Q: The target is a bacterial sensory rhodopsin transducer, with this sequence: MLNRQNKLKGKNMEKHGKRIWFFPDGDRPPFGDSPLKGHESVVVLNPNKEQAVIKITFYYEDKDPVVTDEIVVEAERVCCMKTHEKKYFKEKTQPLETQYALKVESSVPVIVQYGRLDSRQTNLAYYTVMGYAED

The starting nanobody, numbered sequentially along its chain, is: QVQLQESGGGLVQPGGSLRLSCAASGSIDSIVYIGWYRQAPGKQREQVATINSKGSTHYADSVKGRFTISRDNAKNTVYLQMNSLKPEDTAVYYCNAVFYGEDGRFADSWGQGTQVTVSS

A: All the structures and binding effects discussed here are computed, not measured.

Q: The first round mutates the binder's CDR3 with V98→I/G101→S/G104→D. V98 grazes target S107, G101 has no steady contact, and the G104 backbone hydrogen-bonds to target K55. What happens?

A: The modelled interface deteriorates sharply, and the starting design remains the incumbent. The variant has no reliable placement on the target. Losing glycine may restrict the loop's backbone, but the three effects can't be separated.

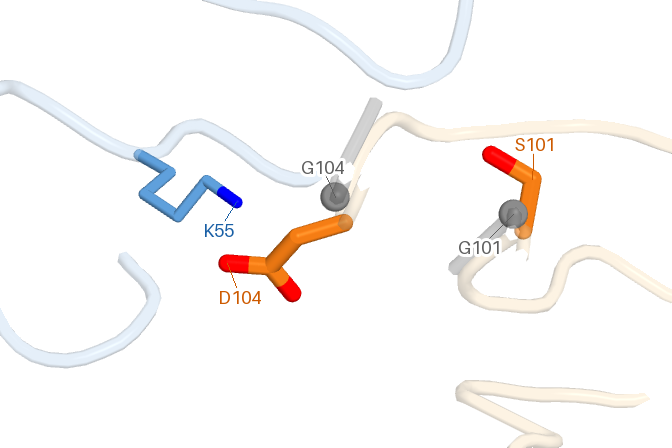
G104→D and G101→S near target K55, with old side chains gray, new ones orange and target residues blue. Each close-up shows one of several predicted models, with close polar atoms joined by dashes; the text goes by what most predictions agree on, which may be fewer bonds.

Q: What about T50→I/F106→N? In CDR2, T50 rests against target Q51, while F106 in CDR3 covers target V53, K55, E105, S106 and S107.

A: It scores far below the incumbent, with no dependable binding position. A small, polar asparagine probably can't replace the broad surface of a phenyl ring.

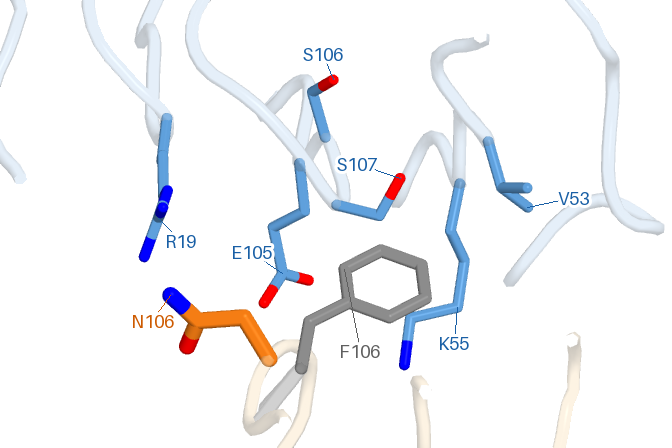
F106→N, overlaid on the earlier design's pose, with target R19, V53, K55 and E105 to S107.

Q: Y33→T/T50→I/F106→Y changes those same positions, along with Y33 in CDR1, which lies against target Q51 and V53. How does it fare?

A: It comes out far behind in the prediction, its placement uncertain. The binder keeps a ring at 106, but loses one at 33 and a hydroxyl at 50, and either could matter.

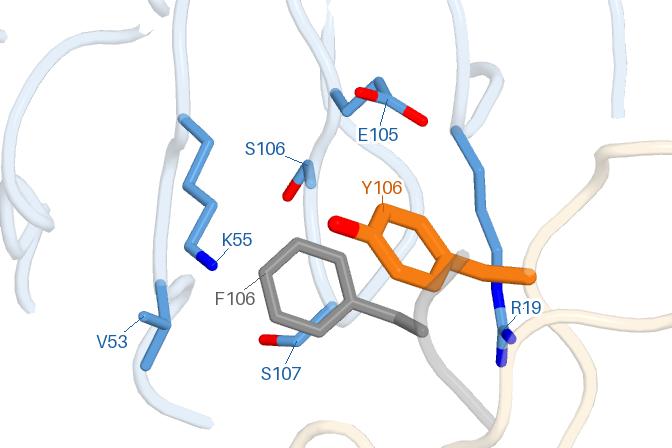
F106→Y with target R19, V53, K55 and E105 to S107.

Q: Next is Y33→N/V98→G/Y100→F. Besides the contacts of Y33 and V98, this involves Y100 in CDR3, which leans on target K55 and hydrogen-bonds to target E70.

A: Predicted binding is greatly reduced, and no trustworthy complex emerges. Phenylalanine lacks the hydroxyl that presumably bonds to target E70, and the other mutations remove packing surface.

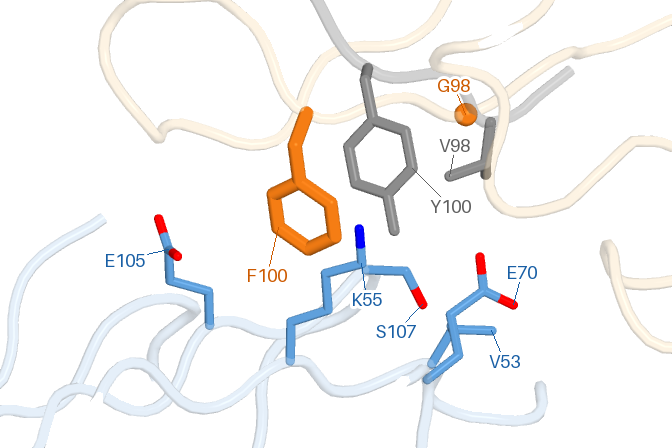
Y100→F and V98→G with target V53, K55, E70, E105 and S107.

Q: And G104→Q/R105→I? G104 makes the backbone bond to target K55, and its neighbour R105 brushes target I20, E105, E134 and D135.

A: The variant scores far below the incumbent and can't be positioned with confidence. Again a glycine is lost, this time with a positive charge that may suit the nearby acidic residues.

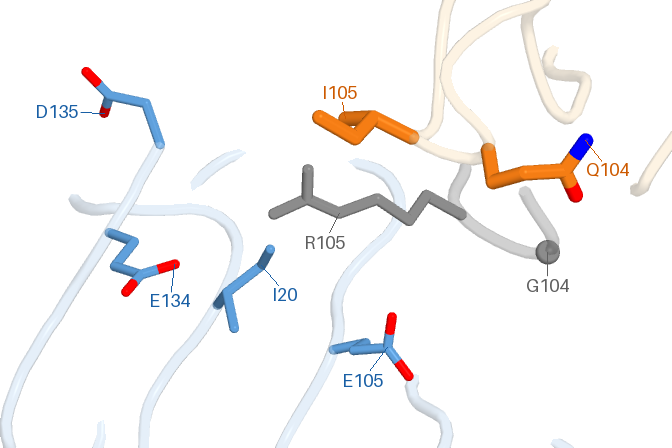
R105→I and G104→Q with target I20, E105, E134 and D135.

Q: Y33→L/H58→K/Y100→R touches all three loops. H58 in CDR2 meets target E74, while the tyrosines cover target Q51, V53, K55 and E70. What follows?

A: A large deterioration of the modelled interface, leaving the pose uncertain. Positive charges might seem to suit target E70 and E74, but the binder's R100 would also sit near target K55, and two packing rings are gone.

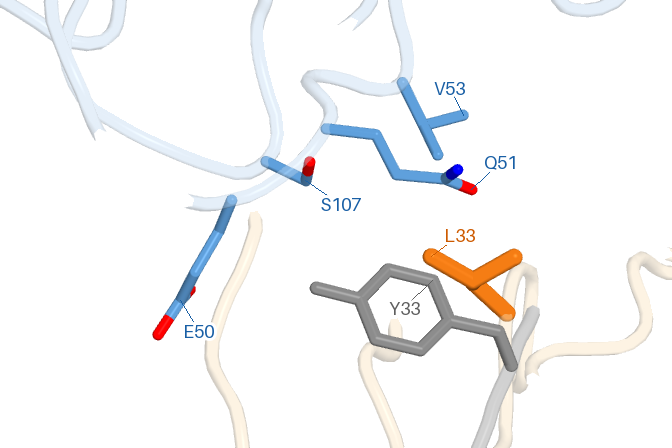
Y33→L with target E50, Q51, V53 and S107.

Q: What of Y33→L/V98→W, replacing the ring against target Q51 and V53 and the valine at the edge of target S107?

A: This falls far behind in the prediction, without a credible docked structure. Tryptophan may be too bulky for a valine's place, or branched leucine may fit poorly at 33.

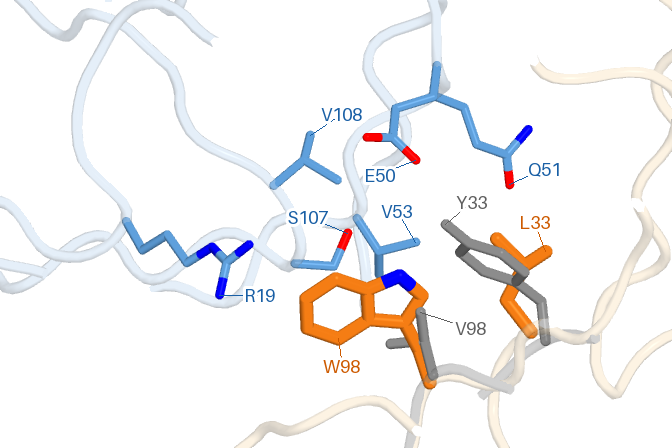
Y33→L and V98→W, overlaid on the earlier design's pose, with target R19, E50, Q51, V53, S107 and V108.

Q: T50→M/F106→Y alters the threonine beside target Q51 and the ring spanning target V53, K55 and E105 to S107. The result?

A: Predicted binding is much reduced, so the starting design stays. No convincing pose is found. Like isoleucine, methionine removes the hydroxyl next to the target's polar Q51, though each T50 mutation comes with a change to F106.

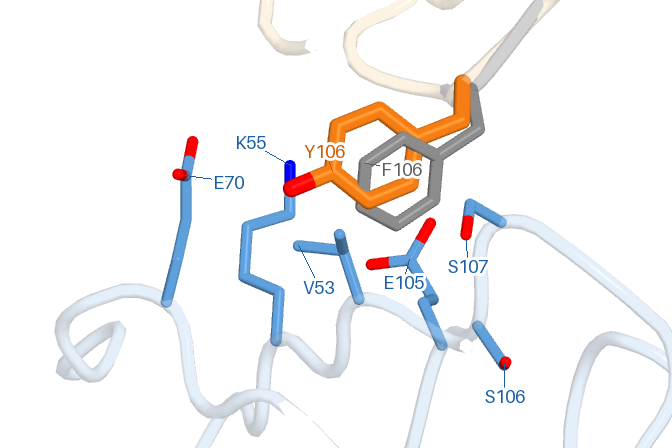
F106→Y, overlaid on the earlier design's pose, with target V53, K55, E70 and E105 to S107.

Q: Now S53→R/H58→Y, both in CDR2. S53 has no lasting contact, and H58 lies against target E74.

A: The modelled interface improves, and this becomes the incumbent. R53 forms a salt bridge with target E70, while Y58 keeps the contact with target E74. Arginine's reach and charge plausibly put an idle position to use, although the tyrosine may contribute too.

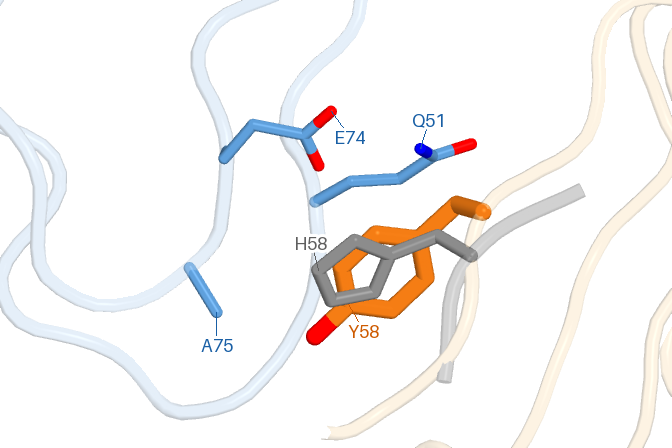
H58→Y with target Q51, E74 and A75.

Q: On that design, what does Y33→M/D108→H do? Y33 contacts target Q51 and V53, and D108 in CDR3 forms a salt bridge with target K11.

A: It comes out ahead in the prediction, and both mutations are kept. M33 lies against target V53. H108 gives up the salt bridge, but rests on target S107 and hydrogen-bonds to its backbone.

Other contacts shift. The binder's V32 moves from target V53 to E70, its Y58 moves from target E74 to Q51, its F106 gains target I54, and its T50 stops packing against target Q51. Flexible, unbranched methionine may allow a fit that threonine, asparagine and leucine don't, but those were tested with different partners.

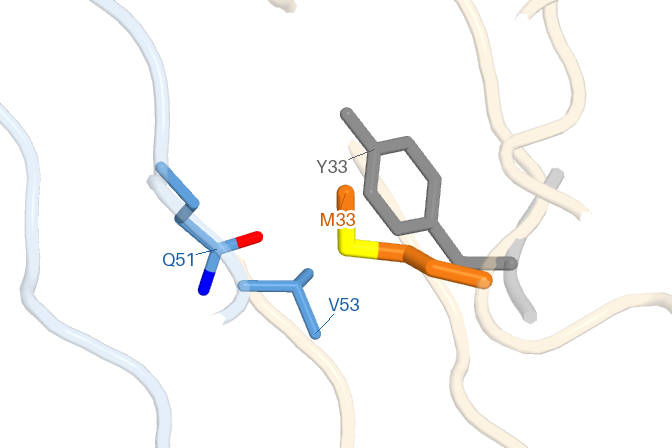
Y33→M with target Q51 and V53.

Q: Consider Y58→F/R105→Q/F106→M. Y58 now meets target Q51, R105 skims target I20, E105 and D135, and F106 covers target V53 to K55 and E105 to S107.

A: It scores far below the incumbent. F58 still meets target Q51, and Q105 remains peripheral. M106 gains a backbone hydrogen bond to target R19 but loses target I54 and K55, suggesting that a thin chain covers this patch less well than a ring.

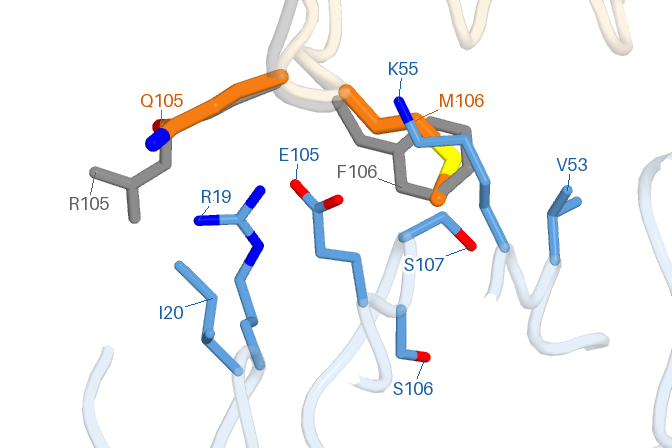
F106→M and R105→Q with target R19, I20, V53, K55 and E105 to S107.

Q: And Y58→F/F106→L, changing the same two rings, one against target Q51 and the other across that broad patch?

A: The modelled interface deteriorates greatly. F58 holds its contact and the binder's V98 picks up target V53, but L106 reaches only target V53, S106 and S107. Hydrophobicity alone seems insufficient there, though this round and the previous one also share the loss of Y58's hydroxyl.

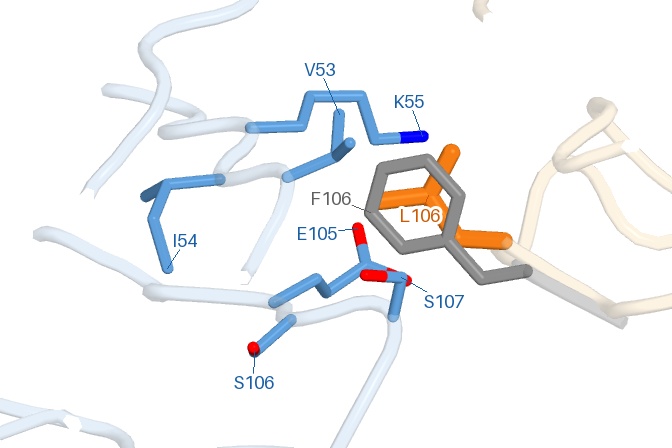
F106→L with target V53 to K55 and E105 to S107.

Q: Next comes M33→Y/F99→Y/H108→N. M33 touches target V53, F99 in CDR3 has no steady partner, and H108 both contacts and hydrogen-bonds to target S107.

A: Predicted binding drops a long way. Y33 regains target Q51, Y99 finds no partner, and N108 only grazes target S107. The binder's V32 returns from target E70 to V53, and its F106 loses target I54. This largely undoes the earlier rearrangement, suggesting that M33, H108 or both support it.

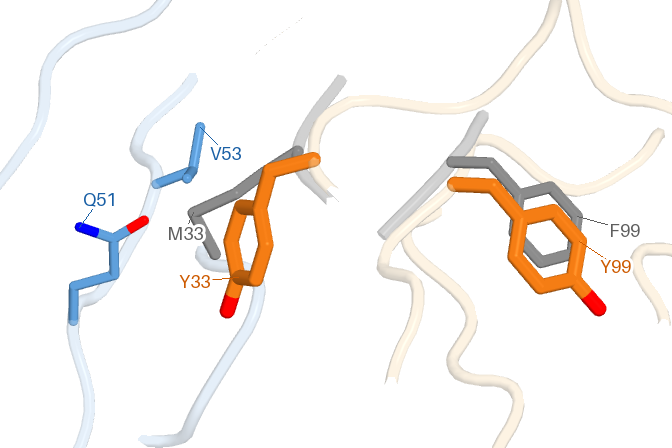
M33→Y and F99→Y with target Q51 and V53.

Q: How about V32→I/G104→A/R105→L? V32 in CDR1 sits against target E70, G104 bonds to target K55, and R105 lightly contacts target I20, E105 and D135.

A: It comes out behind in the prediction. I32 and A104 preserve their predecessors' contacts, and L105 just brushes target E105. The contacts explain little here; the lost glycine flexibility or positive charge might be responsible.

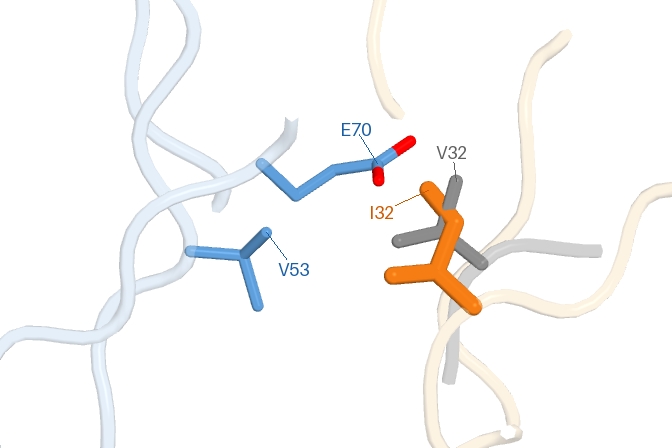
V32→I with target V53 and E70.

Q: In K54→I/F106→Y, the CDR2 lysine sits near a like charge, target K90, and F106 occupies its usual patch. What is predicted?

A: The variant scores below the incumbent. I54 removes the like-charge pairing but makes no steady contact. Y106 covers the same target residues, yet the binder's G104 loses its bond to target K55. The added hydroxyl may nudge the loop out of place.

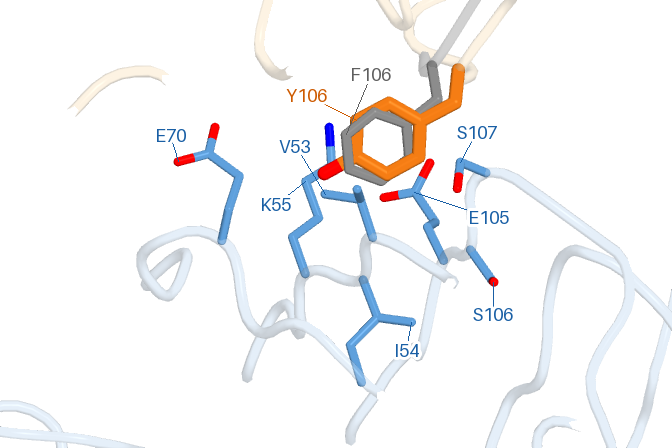
F106→Y with target V53 to K55, E70 and E105 to S107.

Q: What about V32→L/Y100→N? V32 touches target E70, while Y100 lies against target K55 and E70 and hydrogen-bonds to the latter.

A: Predicted binding is reduced. L32 only skims target V53 and E70. N100 hydrogen-bonds to target K55, but loses the packing and the bond to target E70. Tyrosine probably suits this spot by supplying both a ring and a hydroxyl, a combination that phenylalanine and arginine also lack.

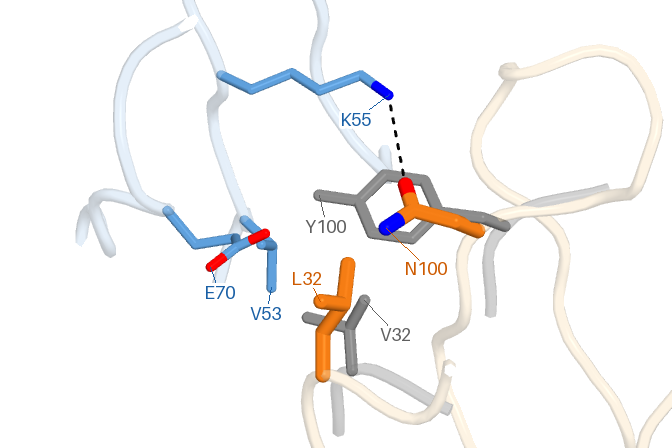
Y100→N and V32→L with target V53, K55 and E70.

Q: Then there is N52→T/V98→I/F99→Y. Neither N52 in CDR2 nor F99 has a steady contact, and V98 now rests against target S107.

A: The modelled interface improves, making this the incumbent. T52 grazes target V72, I98 stays against target S107, and Y99 has no steady contact. Elsewhere, the binder's framework Q47 gains a hydrogen bond to target Q51, and its K54 forms a salt bridge with target D69. The benefit may therefore be indirect, through slight repositioning. V98→I and F99→Y each appeared in a losing variant, so a combination's result doesn't settle the worth of each part.

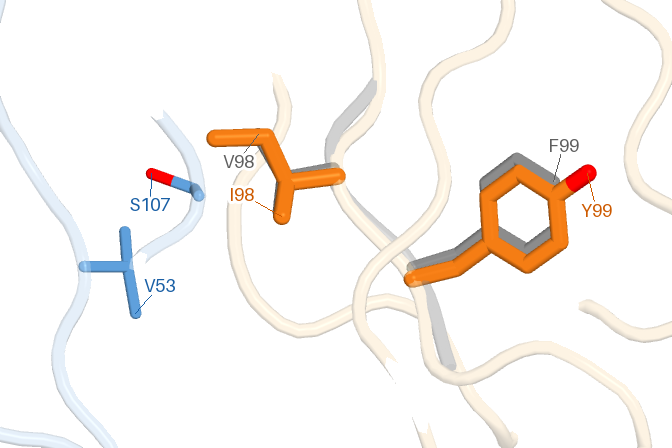
V98→I and F99→Y with target V53 and S107.

Q: And K54→Y/F106→M/H108→Q? K54 pairs with target D69, F106 covers target V53 to K55 and E105 to S107, and H108 holds target S107.

A: It comes out behind in the prediction. Y54 trades the salt bridge for a hydrogen bond to target E70. M106 bonds through its backbone to target R19 but loses target E105 and S106. Q108 keeps the bond to target S107 without the packing. The binder's M33 gains target Q51, which apparently can't offset the lost charge pair and rings.

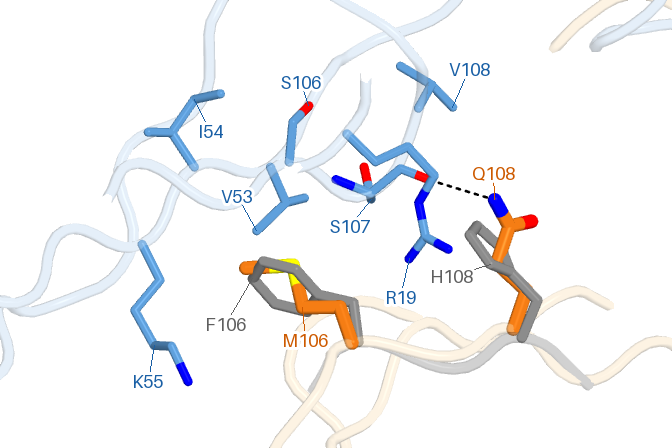
F106→M and H108→Q with target R19, V53 to K55 and S106 to V108.

Q: Which design is best overall?

A: The incumbent carrying Y33→M/N52→T/S53→R/H58→Y/V98→I/F99→Y/D108→H. It scores far above the start, with a confidently predicted interface. Its sequence is: QVQLQESGGGLVQPGGSLRLSCAASGSIDSIVMIGWYRQAPGKQREQVATITRKGSTYYADSVKGRFTISRDNAKNTVYLQMNSLKPEDTAVYYCNAIYYGEDGRFAHSWGQGTQVTVSS

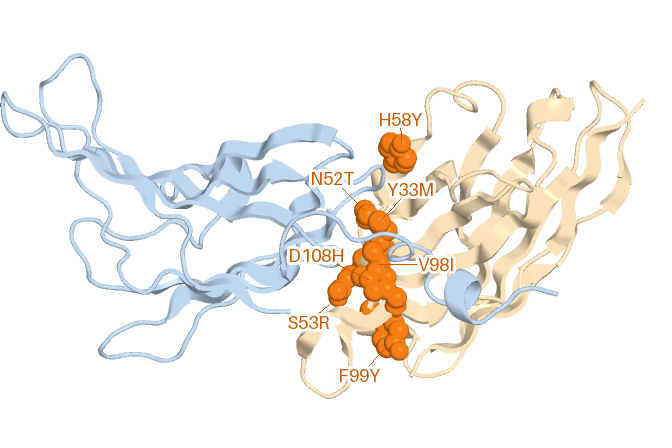
The whole final complex, with the target pale blue, the binder pale orange and side chains that differ from the start as orange spheres.

Q: So what does this target want from a binder?

A: The predictions favor a broad CDR3 contact with the target's strands, bordered by polar contacts with its loops. On the binder, that means phenylalanine at 106 across target V53 to K55 and E105 to S107, and tyrosine at 100 against target K55 and E70. Glycine at 104 bonds to target K55, while histidine at 108 and isoleucine at 98 meet target S107.

In the other loops, they favor valine at 32 beside target E70, methionine at 33 against target V53 and V72, and positive side chains at 53 and 54 for target E70 and D69. The binder's T50, Y58 and Q47 engage target Q51, and its framework Y37 and R45 hold target E50.

They disfavor replacing the binder's F106, even with tyrosine, or its Y100 or G104, as well as removing the hydroxyls at 50 and 58 or the charges at 54 and 105. Every mutation was tested in combination, so these position-by-position preferences remain inferences.